# Tuning a nanobody against an IrrE N-terminal-like domain-containing protein

Target, an IrrE N-terminal-like domain-containing protein from Gammaproteobacteria: MIYIEGGTKTQRALSKELYYFCSQELAIKKQIDIDLKIQDIENAQAWTDHEGEGKFYIDIEKDLSSDQFITAFCHEMIHVIQHLRDKPISEKEAYQMESGLSEQFKLLNKN

Starting nanobody, numbered sequentially along its chain: QVQLQESGGGLVQAGGSLRLSCAASGNISSLGLMGWYRQAPGKEREFVAAIFTRGVTAYADSVKGRFTISRDNAKNTVYLQMNSLKPEDTAVYYCASGLYEYWGQGTQVTVSS

All structures and binding effects described here were computed, not measured.

## CDR1 and CDR3 around target Lys29 and Ile81

In round 1, S30F was expected to leave affinity about the same. Binder Ser30 in CDR1 had made a backbone hydrogen bond to target Lys29. Phe30 leaned on that lysine instead, and binder Glu101 gained a salt bridge to it. The starting design remained the current lead.

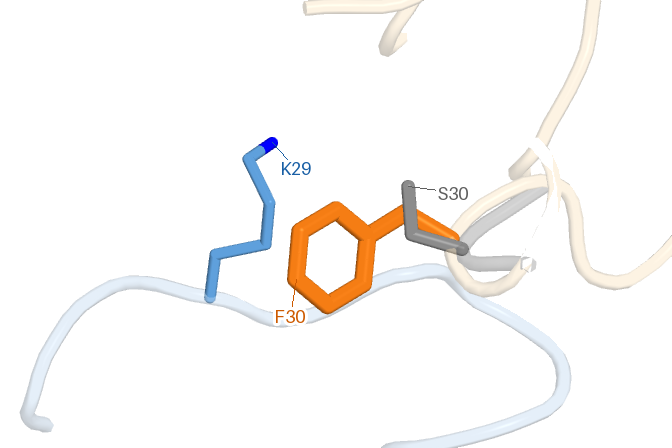
S30F beside target Lys29, with the old side chain gray, the new one orange and target residues blue. Dashes in these pictures mark polar contacts in a single prediction; the discussion ignores those that don't recur across predictions.

Round 2, L33I+L99G+Y100S, was expected to reduce affinity and was dropped. In CDR1, Ile33 touched target Leu26 instead of Met97. In CDR3, Gly99 gave up leucine's contacts with target Leu26, Ile78 and Ile81, while Ser100 replaced tyrosine's packing and its bond to target Glu93 with a hydrogen bond to Lys87. Stripping side chains from this hydrophobic patch was the likely cost.

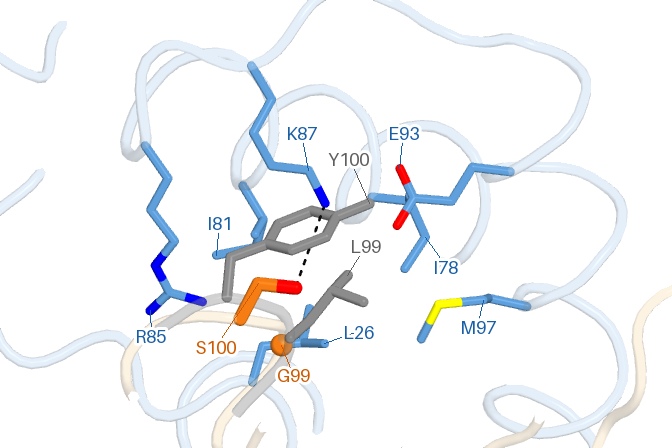
L99G and Y100S near target Leu26, Ile78, Ile81, Lys87 and Glu93.

For S30I in round 3, expected affinity was essentially unchanged, so serine stayed. Like phenylalanine, isoleucine traded the backbone bond for packing on target Lys29, which suggested that hydrophobic bulk earned little beside this flexible, charged residue.

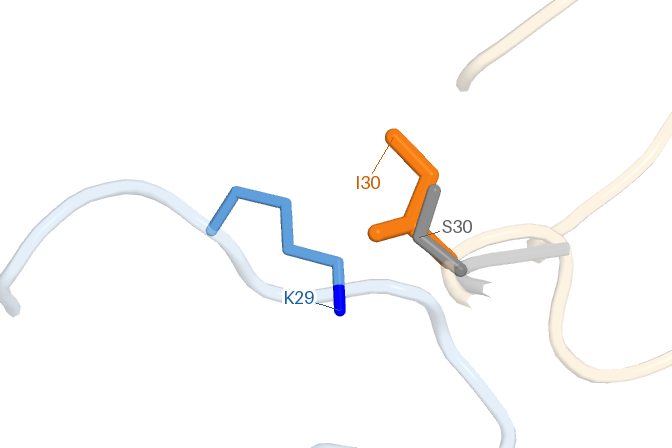
S30I next to target Lys29.

## CDR2 and neighboring loops around target Glu25

Round 4 combined G32F+F52D+G98A, which was expected to reduce affinity sharply and was discarded. Binder Phe52 in CDR2 had rested against target Glu25, Met97, Gly100, Leu101 and Gln104. Aspartate would put a negative charge on a partly hydrophobic surface beside a glutamate. The variant could not be placed reliably, however, and replacing the glycines in CDR1 and CDR3 may also have strained those loops.

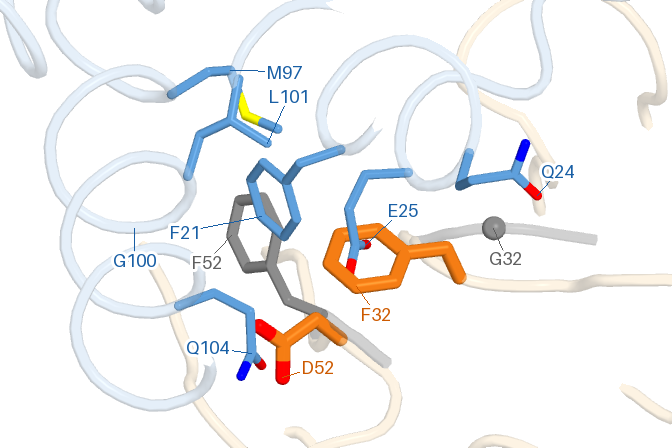
F52D and G32F laid onto the earlier design's pose, near target Gln24, Glu25, Met97 and Leu101.

T53H, in round 5, was expected to reduce affinity and was rejected. Binder Thr53 had packed against target Glu25 and hydrogen-bonded to it through both backbone and side chain. Histidine kept only the backbone bond, and neighboring Phe52 lost touch with target Met97. The ring apparently fitted less well than a compact, branched side chain.

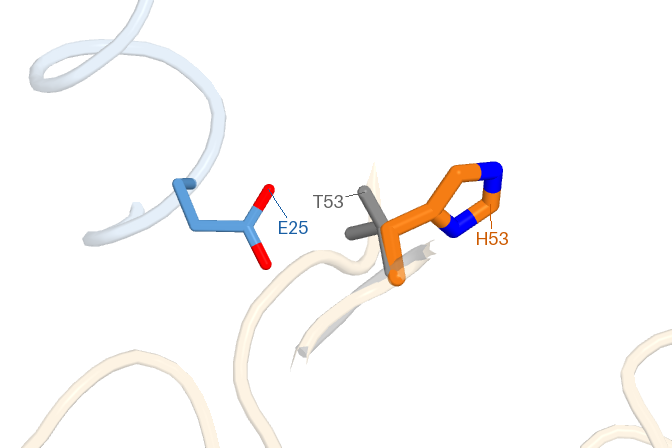
T53H beside target Glu25.

With F52V+Y100F+Y102L in round 6, a large reduction in affinity was expected, and the current lead stood. No dependable binding geometry emerged to explain it. Binder Tyr102 had only grazed target Lys29, so plausible causes were the loss of Phe52's broad ring and of the Tyr100 hydroxyl that bonded to target Glu93.

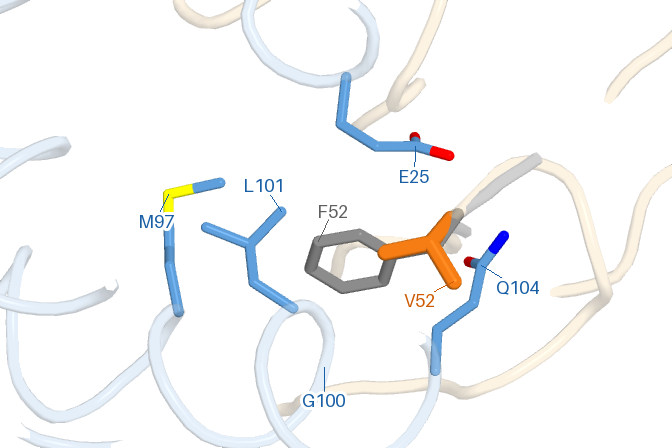
F52V with target Glu25, Met97, Gly100, Leu101 and Gln104.

Round 7's G98N+Y100F was expected to reduce affinity and was set aside. Binder Asn98 kept the backbone bond to target Arg85 and reached Ala27. Phe100 still lay against target Lys87 and Glu93, but lost the Glu93 hydrogen bond and the Ile81 contact. Binder Phe52 and Gly55 also let go of target Gln104, so the cause could not be narrowed to one swap.

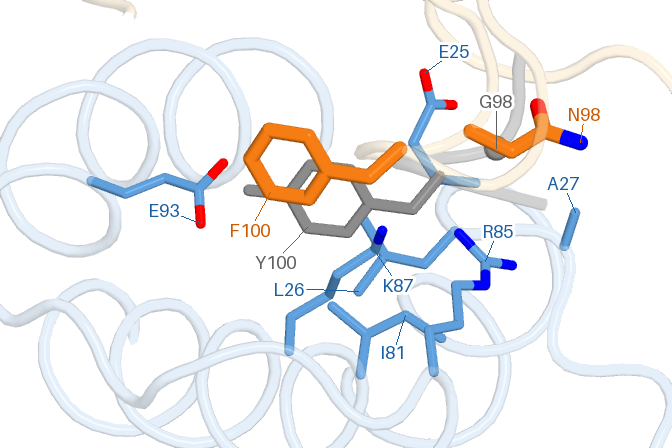
Y100F and G98N near target Ala27, Ile81, Arg85, Lys87 and Glu93.

## The patch around target Leu26 and Met97

L33W, the swap in round 8, was expected to enhance affinity and became the current lead. Binder Leu33 had paired backbones with target Glu25 and touched Met97. Tryptophan kept both interactions and spread onto Glu25 and Leu26. The larger ring probably covered more hydrophobic surface, outweighing some contacts lost in CDR2.

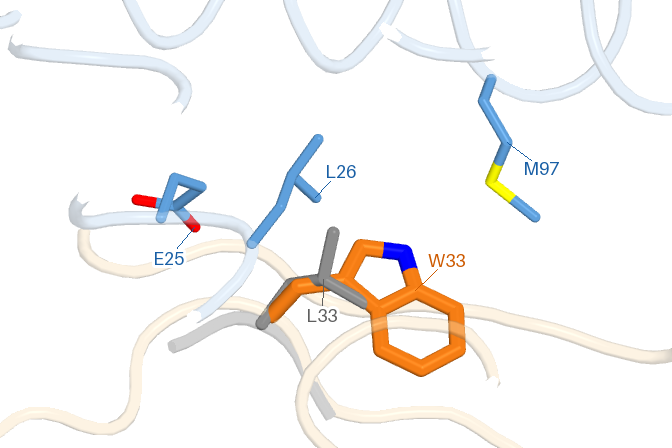
L33W against target Glu25, Leu26 and Met97.

Round 9 added T53I+R54Y+L99F, which was expected to enhance affinity, and all three swaps were carried forward. Binder Ile53 exchanged threonine's side-chain bond to target Glu25 for packing on Gln24 and Glu25. Tyr54 took over arginine's contacts with target Gln104 and Leu108, a reasonable setting for an uncharged ring. Phe99 kept target Leu26 and Ile81 and reached Gln82 and Glu93 in place of Ile78. No swap could be credited individually.

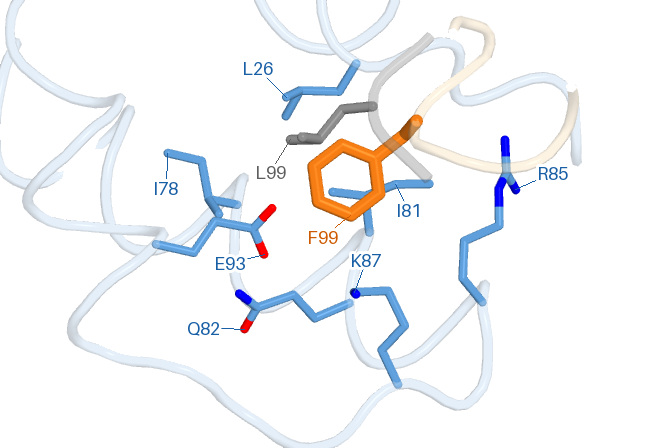
L99F among target Leu26, Ile78, Ile81, Gln82 and Glu93.

In round 10, W33T was expected to reduce affinity, so tryptophan stayed. Binder Thr33 added hydrogen bonds to target Glu25 but no longer covered Leu26 or Met97. Polar bonds, which compete with water, seemed a poor substitute for that hydrophobic cover.

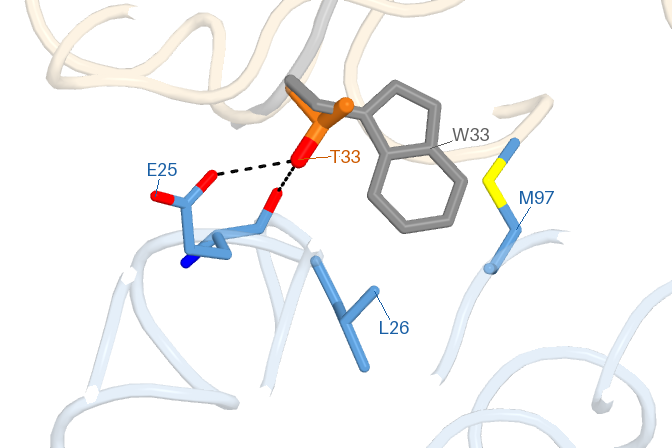
W33T near target Glu25, Leu26 and Met97.

## CDR3 and CDR2 along the target helices

A58S+Y100W, in round 11, was expected to enhance affinity and took over as the current lead. Binder Trp100 gave up tyrosine's hydrogen bond to target Glu93 but kept its packing on Lys87 and Glu93, and extended across Ile78, Ile81, Gln82 and Met97. Binder Phe99 also settled onto target Ile78 and Met97. Ser58 in CDR2 merely brushed target Ser99 and Gly100, so tryptophan was the likelier contributor, though it was never tested alone.

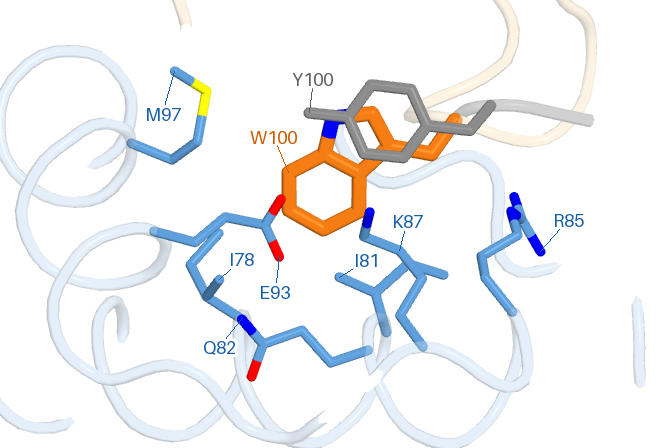
Y100W among target Ile78, Ile81, Gln82, Lys87, Glu93 and Met97.

Round 12, I53L+S58Q+F99L, was expected to reduce affinity greatly and was dropped. Binder Leu53 lost isoleucine's packing on target Gln24 and Glu25, Leu99 fell short of Ile78, and Trp100 slipped off Met97. Binder Gln58 gained hydrogen bonds to target Ser99 and the Gln96 backbone, which apparently could not make up for looser packing.

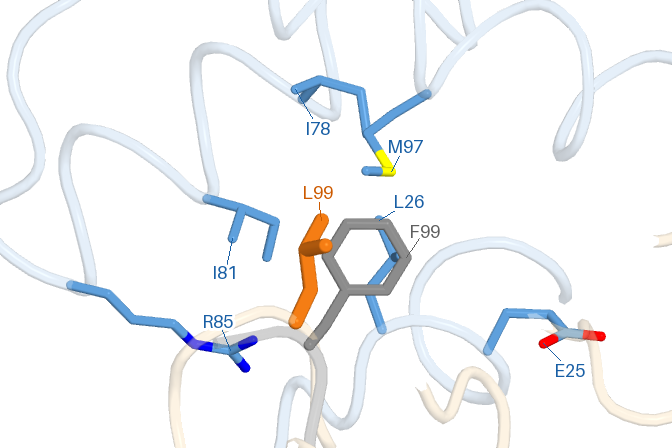
F99L near target Leu26, Ile78, Ile81 and Met97.

Affinity was expected to fall steeply with F99L+W100Y in round 13, and both reversions were rejected. Binder Leu99 touched the same target residues as phenylalanine, so its contacts revealed no penalty. Tyr100 regained the bond to target Glu93 but lost Ile78, Gln82 and Met97, and binder Glu101 lost its salt bridge to target Lys29. This fitted the idea that broad coverage mattered more than the hydroxyl.

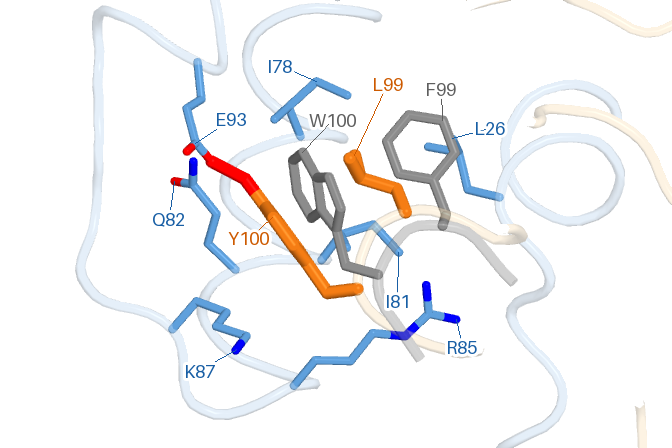
W100Y and F99L near target Ile78, Ile81, Gln82, Lys87 and Glu93.

Round 14 tried G98D+F99I, which was expected to reduce affinity markedly and was not kept. Binder Asp98 formed a salt bridge with target Lys29 and touched Ala27, while Ile99 lost Ile78 and Met97. The shorter side chain probably underfilled the patch, and the loop may also have needed glycine's flexibility.

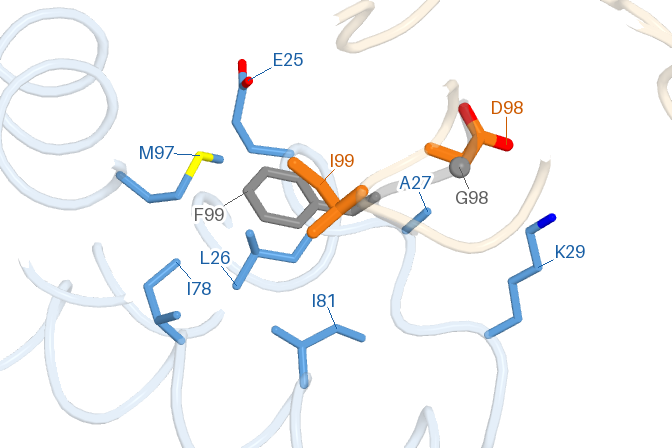
F99I and G98D near target Ala27, Lys29, Ile78 and Met97.

For V56Y+F99I+Y102D in round 15, the expected reduction in affinity was large, and the current lead held. Binder Tyr56 reached target Leu107, but both it and Gly55 lost their backbone bonds to Gln104, perhaps because the ring displaced CDR2. Ile99 again missed target Ile78, and Asp102 lacked even tyrosine's faint contact with Lys29.

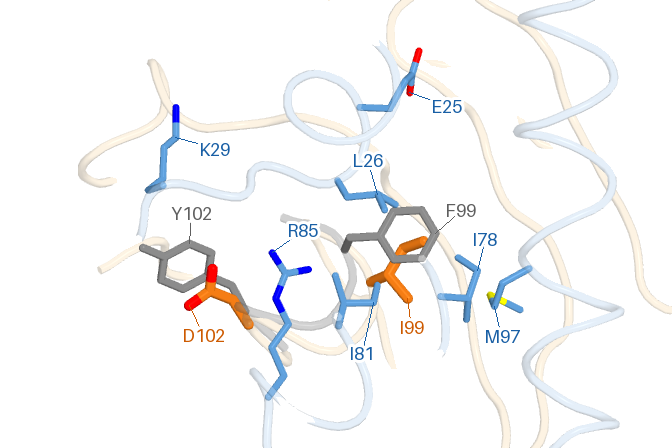
F99I and Y102D near target Leu26, Lys29, Ile78, Ile81 and Met97.

In round 16, F52Y+Y54H+F99W was expected to reduce affinity and was discarded. Binder Tyr52 added a hydrogen bond to the backbone of target Met97, His54 kept tyrosine's partners, and Trp99 kept phenylalanine's while also engaging Glu25. Only binder Val56's backbone bond to target Gln104 disappeared, so the contacts did little to explain the result.

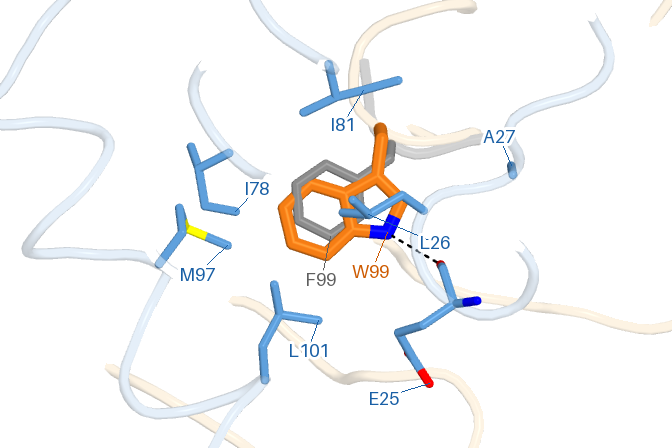
F99W among target Glu25, Leu26, Ile78, Ile81 and Met97.

## What the predictions favored for this target

The best design overall came from round 11 and carried L33W+T53I+R54Y+A58S+L99F+Y100W. It was expected to enhance affinity greatly over the start, and its interface was modelled with confidence.

Final nanobody: QVQLQESGGGLVQAGGSLRLSCAASGNISSLGWMGWYRQAPGKEREFVAAIFIYGVTSYADSVKGRFTISRDNAKNTVYLQMNSLKPEDTAVYYCASGFWEYWGQGTQVTVSS

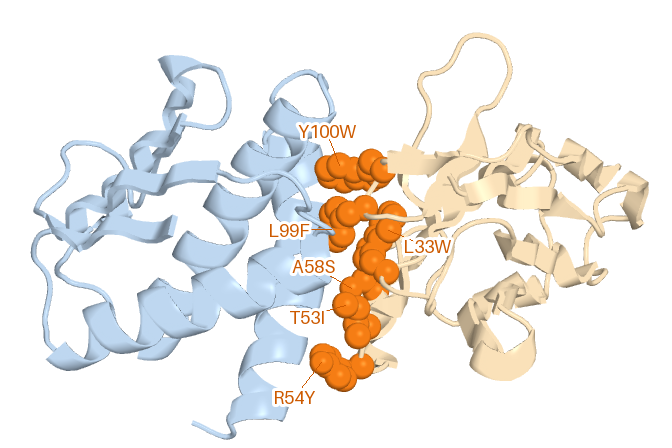
The final complex, with the target pale blue, the binder pale orange and side chains that differ from the start as orange spheres.

Above all, the predictions favored aromatic cover of target Leu26, Ile78, Ile81 and Met97, supplied by binder Trp33, Phe99 and Trp100, with framework Phe47 also on Met97. Only position 33 showed this through single swaps, and size had possible limits, since the variant containing Trp99 fell behind.

In CDR2, they favored binder Phe52 against target Gly100 and Leu101, a compact, branched Ile53 by Glu25, Tyr54 on Leu108, and a small Val56. Backbone bonds ran from binder residues 54 to 56 to target Gln104, and from Gly98 and Phe99 to Arg85, while binder Glu101 paired with target Lys29.

Hydrophobic swaps at binder position 30 brought no predicted gain. Judging mostly from combined swaps, the changes to avoid were shrinking binder residues 33, 52, 99 or 100, replacing Gly98, and giving up hydrophobic packing for extra hydrogen bonds or salt bridges.